# Minibinder designs against a Glutamicibacter DUF2190 family protein

Target, a DUF2190 family protein from Glutamicibacter: MANLATLPTRYPDDKPWFDLKDYLAPGLVPRFTGACAAQADGNTIKYAVRILIPAGFVPVSAGGGWVIMQDLPSELRVGAAIVGVAAYNIALTQVVADTAGRILIPTRTGQNPANETEIGFMLTGWRKG

Starting binder: SFKEDLKLAESALEAGLKSMGPGEIEIIQMFKDAVENVFKKNYSEAQTKEMSRKLDDLIKKYQ

Backbone model:
């Protein structure tokens, strides 16, 4: 089992939440310490994420969208793609966790991400294993 | 529209609430706060308060 960084006592239950800060796309920042977290529990994976998009952010595109997170450890990946809702700047928009260890905002016609803003979402899905 | 956004917010919040454990209320509140920021940018204070109340009611349902 890979060594995963656990979050401190912010989540006081008997199941650990793992820090996802190291898997954020380059340039993105957690809204606060522990704001980007995952819990794997049996066949269930949960993601809870608040991200700041700084001025000058340049998105990386992959998997049909802007990459928010990449290279998630296999223990923290979905077994089937899931689609959810993110609060993103001025809109509620789609967010996707894919089986390749990415979390994406799907791109639509020609829009770059807004800078100096935030993304917030929760996702629950089936764990890869 | 306000009705469409409210439906999306409620659906997303409820999905999170169905998987909630005892320590996850802060995560739910983080998401609600993010949604409130979106609503404040698009809708009146009265509409945002209505959305906030409906999300709070949904949270109480799962307590």

All structures are computed, and each reported effect comes from a prediction of the interface, not a measurement.

## Design 1: L13F and V38T

The starting binder is the first template. Its L13 grazes target M122, and its V38, on helix 2, packs against target A87, I90, A91 and L92. The pair is a large predicted loss for binding.

F13 makes no lasting contact. T38 hydrogen-bonds to the target N89 backbone but leaves A87 and L92, and binder M30 loses its backbone bond to target R50. Threonine may be too polar for this patch.

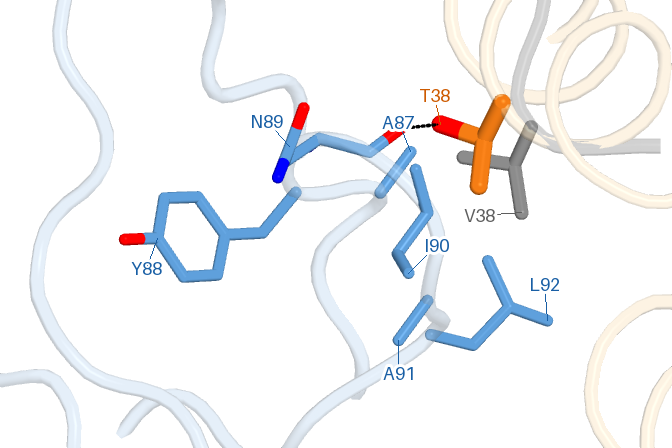
V38T beside target residues A87 to L92, with the old side chain gray, the new one orange and the target blue. Only one of the repeated predictions is pictured each time, with dashes for its possible hydrogen bonds; only those that persist from model to model count as bonds in the text.

## Design 2: L8E and I28E

Binder L8, on helix 1, rests on target L92, and I28, on helix 2, on target M122. Predicted affinity annotation (L8E, I28E): steep decline from the template.

No reliable pose emerges. Both changes put charge against hydrophobic side chains, probably at the cost of stripping away water.

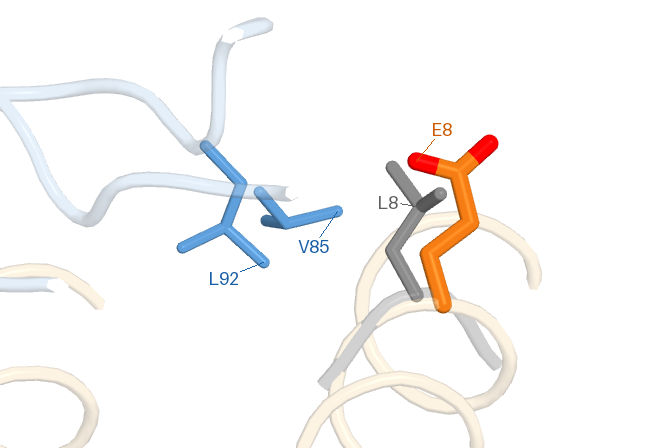
L8E laid onto the template's pose, near target V85 and L92.

## Design 3: A12I and V38I

Binder A12 sits against target V85, and V38 against the target's A87 patch. What the pair produces in the model is much weaker binding.

The binder's placement becomes uncertain. Both changes add hydrophobic bulk, so one or both sites may lack room.

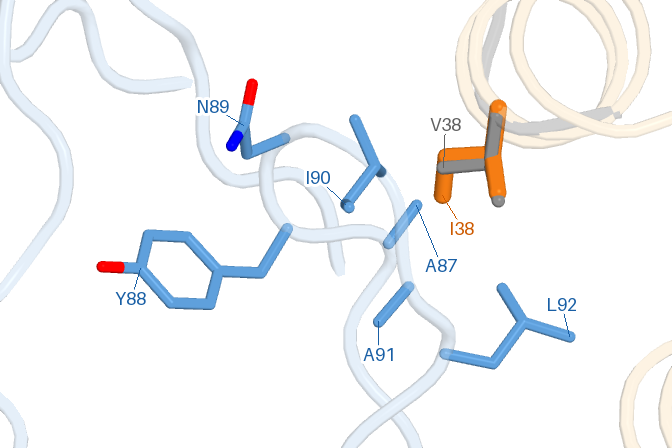
V38I laid onto the template's pose, beside target A87 to L92.

## Design 4: L13Y and E26R

Binder L13 and E26 only brush target M122 and R10, respectively. Predicted consequence of the changes: weakened binding.

Y13 stays marginal, R26 finds no stable partner, and binder K41 loses its hydrogen bond to target N89. Repulsion between R26 and target R10 may contribute.

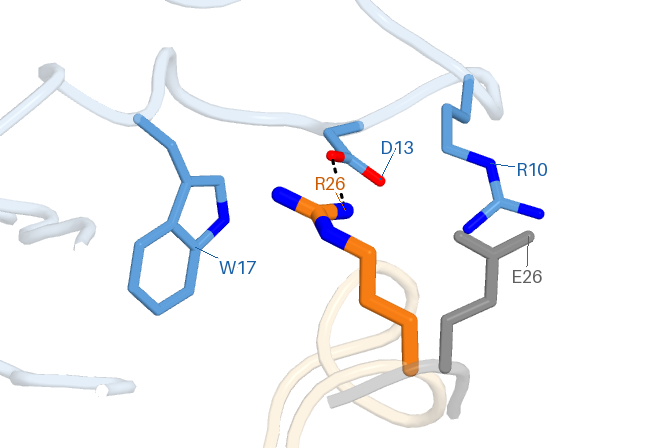
E26R with target R10, D13 and W17.

## Design 5: F31Y and K41A

On helix 2, binder F31 lies on target strand residues G120, F121 and M122, while K41 hydrogen-bonds to target N89 and leans on I90. The pair is a large computed loss for binding.

The model cannot place the binder confidently. The added hydroxyl may not fit against the strand, and alanine cannot make lysine's hydrogen bond.

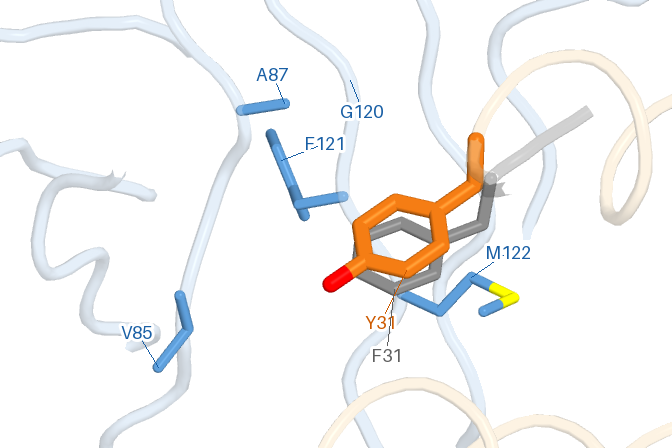
F31Y with target V85, A87, G120, F121 and M122.

## Design 6: M20F and I27P

Binder M20, on helix 1, has no consistent contact, and I27, early in helix 2, packs against target W17, A48 and M122. Predicted affinity annotation (M20F, I27P): improvement over the template.

F20 covers target W17, K46, A48 and M122, while P27 keeps W17 and A48. Binder M30 gains target A35 and V49 but loses its backbone bond to R50, and binder N37 now hydrogen-bonds to target E118. The ring plausibly fills a hydrophobic hollow, with proline tolerated in a helix's first turn. This becomes the template.

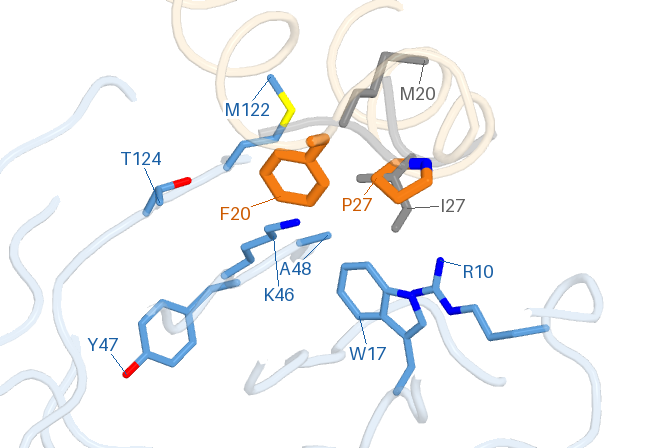
M20F and I27P with target residues including W17, K46, A48 and M122.

## Design 7: L8F and V38A

Binder L8 now touches target V85 and L92, and V38 still occupies the target's A87 patch. What these changes produce, by prediction, is far weaker binding.

There is no dependable pose. Phenylalanine may crowd its site, while alanine may leave a gap.

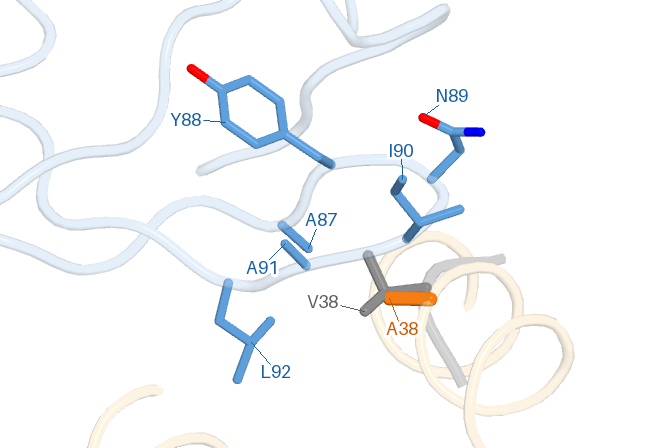
V38A beside target A87 to L92.

## Design 8: L8F and F31L

Binder L8 meets target V85 and L92, and F31 spans target G120 to M122. Modelled consequence of the pair: greatly weakened binding.

The pose is again unresolved. Leucine lacks a flat face to lay over glycine, but L8F, shared with design 7, could account for both results.

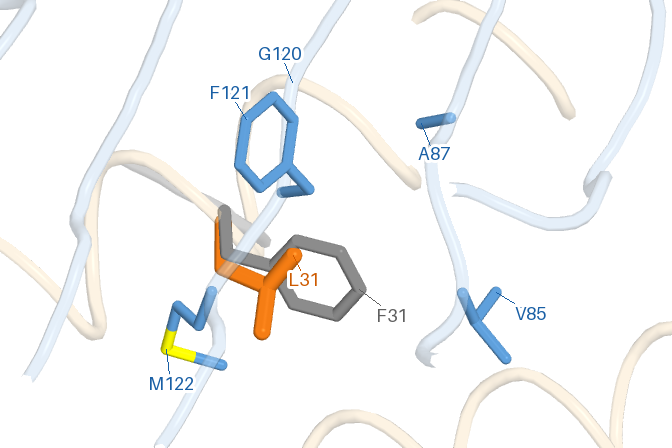
F31L laid onto the template's pose, near target V85, A87 and G120 to M122.

## Design 9: F20E and M30K

Binder F20 covers the hollow by target W17, and M30, on helix 2, contacts target F32, A35, A48, V49 and R50. The pair is a large predicted loss for binding.

No trustworthy pose results. Two largely nonpolar sites receive charges, and K30 may also repel target R50.

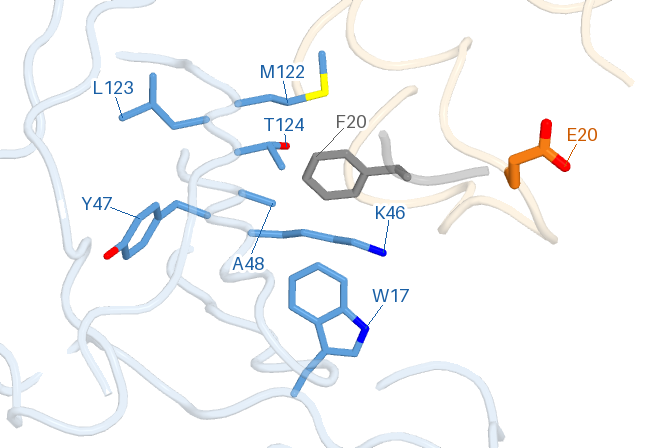
F20E laid onto the template's pose, near target W17, K46, A48 and M122.

## Design 10: S19K and M30L

Binder S19, on helix 1, hydrogen-bonds to target T124 and shares a backbone bond with target K46. Binder M30 reaches from target F32 to R50. Computed affinity annotation (S19K, M30L): decline from the template.

K19 keeps the backbone bond but only packs against T124. L30 retains F32 and makes a backbone bond to R50, yet loses A35, A48 and V49. The small hydroxyl and methionine's flexible reach may both matter.

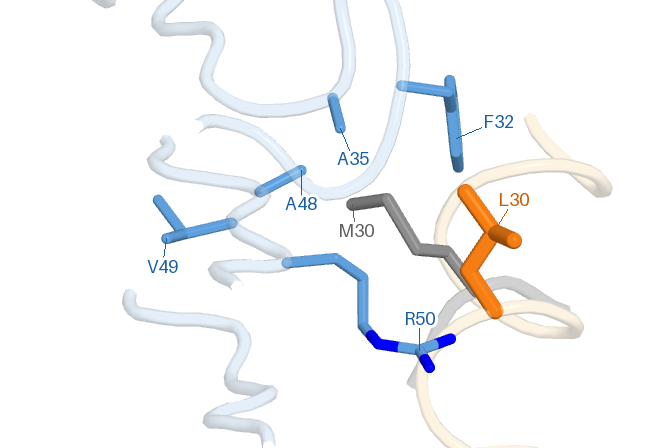
M30L with target F32, A35, A48, V49 and R50.

## Design 11: F31E and D33N

Binder F31 lies across target G120 to M122, while D33 skims target R50. What the pair produces in the prediction is much weaker binding.

The binder has no well-defined placement. Replacing a packed ring with a carboxylate is the likelier cause, though N33 also removes a negative charge near R50.

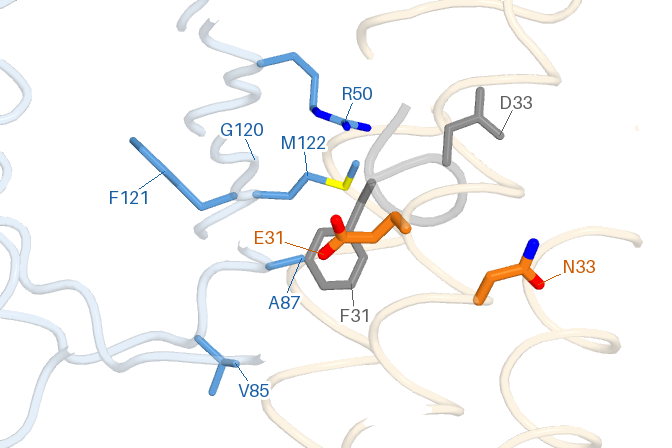
F31E and D33N with target R50, V85, A87 and G120 to M122.

## Design 12: A9V and E24D

Binder A9 hardly reaches target L92. E24, in the binder's loop, packs on target W17, close to the like charge of target D13. Predicted consequence of the changes: severely weakened binding.

V9 and binder D5 pack on L92. D24 bonds to W17 and forms a salt bridge with target K46, but sits near target D14. Binder S19 and N37 lose their hydrogen bonds to target T124 and E118, and F31 leaves target G120. The new contacts may come with an unfavorable shift of the binder.

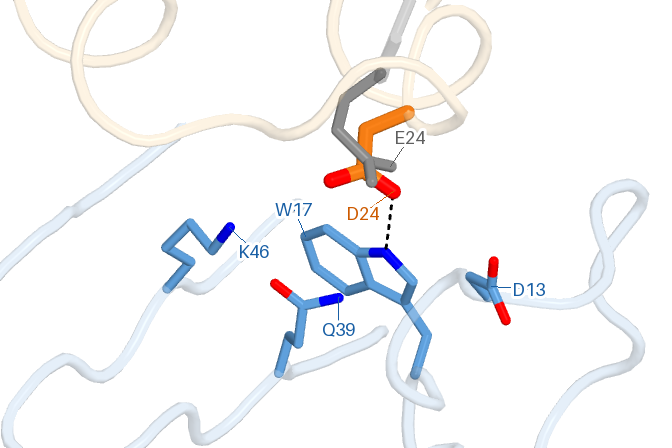
E24D with target D13, W17, Q39 and K46.

## Design 13: S19D and V35P

Binder S19 bonds to target K46 and T124, while V35, midway along helix 2, grazes target A87 and L92. The pair is a large modelled loss for binding.

The pose is uncertain. A mid-helix proline probably distorts the helix, and aspartate cannot donate a hydrogen bond as serine's hydroxyl can.

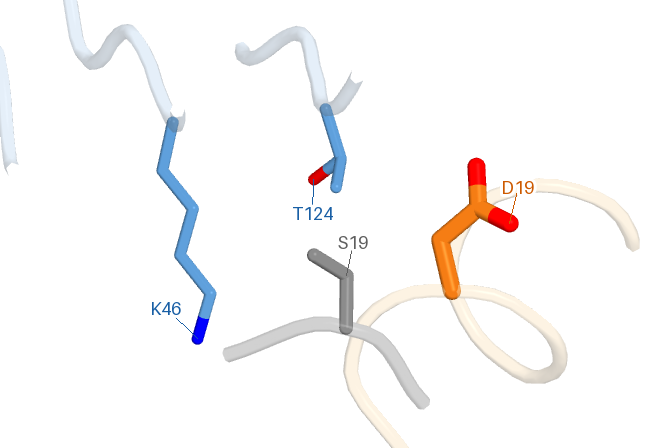
S19D with target K46 and T124.

## Design 14: E24S and E26F

Binder E24 lies on target W17 near the acidic D13, and E26, at the start of helix 2, just reaches target R10. Predicted affinity annotation (E24S, E26F): improvement over the template.

F26 packs against target R10, Y11 and F32. S24 has no persistent contact, and binder P27 leaves target A48. Added aromatic packing and relief of charge repulsion could both help. This becomes the template.

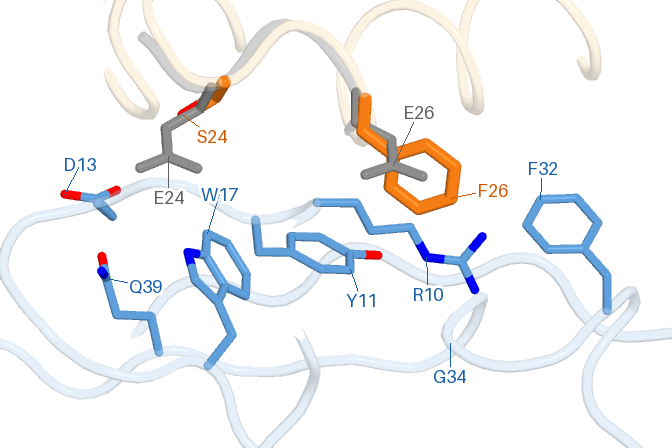
E24S and E26F with target residues including R10, Y11, D13, W17 and F32.

## Design 15: E10M and Q29R

Neither binder E10 nor Q29 has a regular partner on the target. What the pair produces in the model is essentially unaltered binding.

The new side chains also stay clear, which likely explains the result, although binder V38 loses target L92. The template stands.

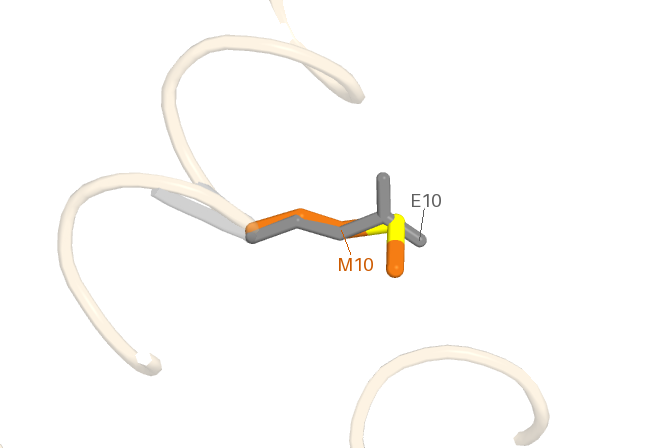
E10M, with no target residue close enough to draw.

## Design 16: Q29R and S52A

Binder Q29 and S52, the latter on helix 3, lie off the interface. Expected consequence of the changes: roughly preserved binding.

Neither replacement engages the target, so these positions appear permissive. The template is unchanged.

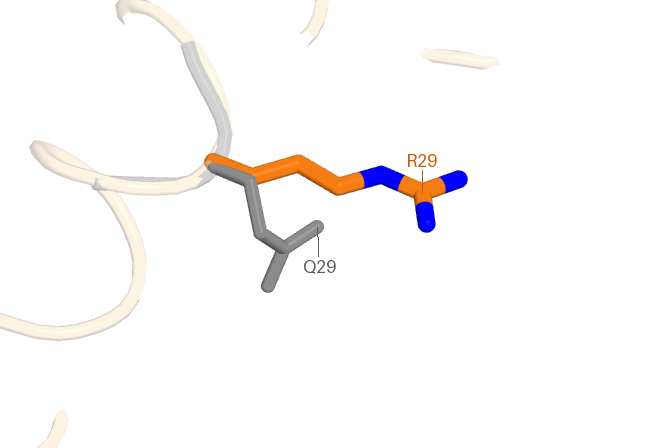
Q29R, with no target residue within drawing range.

## Design 17: F20M and F26E

Binder F20 touches target W17, K46, A48 and M122, and F26 touches target R10, Y11 and F32. Restoring both starting residues is a predicted loss for binding.

M20 keeps all but A48, which binder P27 picks up. E26 trades its predecessor's packing for a salt bridge with R10. At least one ring thus appears valuable, and the salt bridge does not make up the difference.

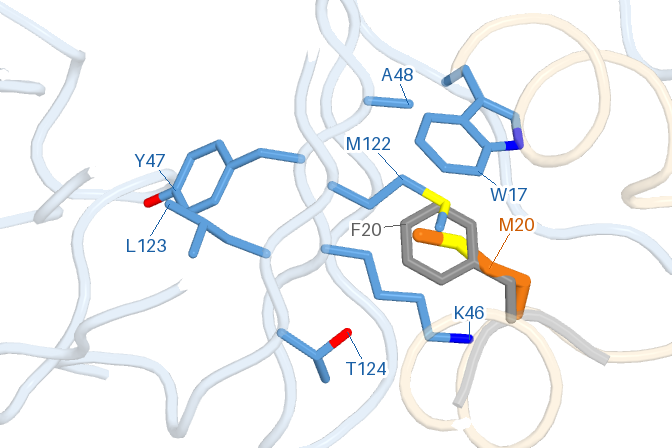
F20M with target residues including W17, K46, A48 and M122.

## Design 18: L13M and G23H

Binder L13 brushes target M122, and G23, in the loop, brushes target P12. Computed affinity annotation (L13M, G23H): no real departure from the template.

M13 remains peripheral and H23 finds no lasting contact. Binder P27 regains target A48, while F26 loses target R10 and F31 loses target G120. These shifts do not clearly explain the neutral result, and neither change is kept.

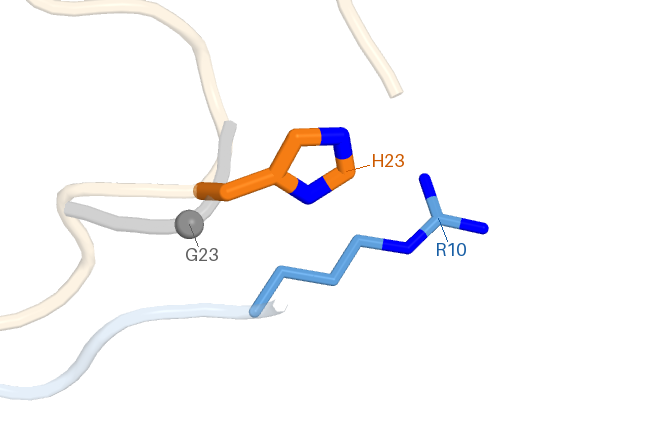
G23H with target R10.

## What the target wants from a binder

Design 14 is the best overall, carrying M20F, E24S, E26F and I27P. Its interface is confidently modelled, and its predicted binding is far better than the starting binder's.

Final sequence: SFKEDLKLAESALEAGLKSFGPGSIFPIQMFKDAVENVFKKNYSEAQTKEMSRKLDDLIKKYQ

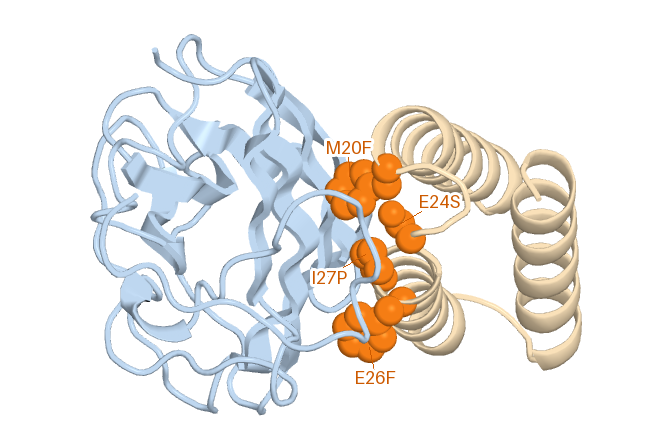
The final complex, with the target pale blue, the binder pale orange and the changed side chains as orange spheres.

Because changes come in pairs, individual roles remain inferences. The predictions favor aromatic rings at three binder positions: F20 by target W17 and M122, F26 against target Y11 and F32, and F31 over target G120 to M122. They also favor a flexible hydrophobic M30 reaching target A48 and V49, and closely sized nonpolar residues elsewhere: L8 on target L92, A12 on V85, I28 on M122 and V38 on the A87 patch.

Around this core, the favored design has binder S19 hydrogen-bonding to target K46 and T124, N37 to E118, K41 to N89 and N42 to the I90 backbone. A small, uncharged residue seems to suit binder position 24, while positions 10, 23, 29 and 52 tolerate the replacements tried.

The predictions disfavor charge on the hydrophobic patches, resizing snugly packed side chains, and proline in the middle of helix 2, although it is accommodated at position 27.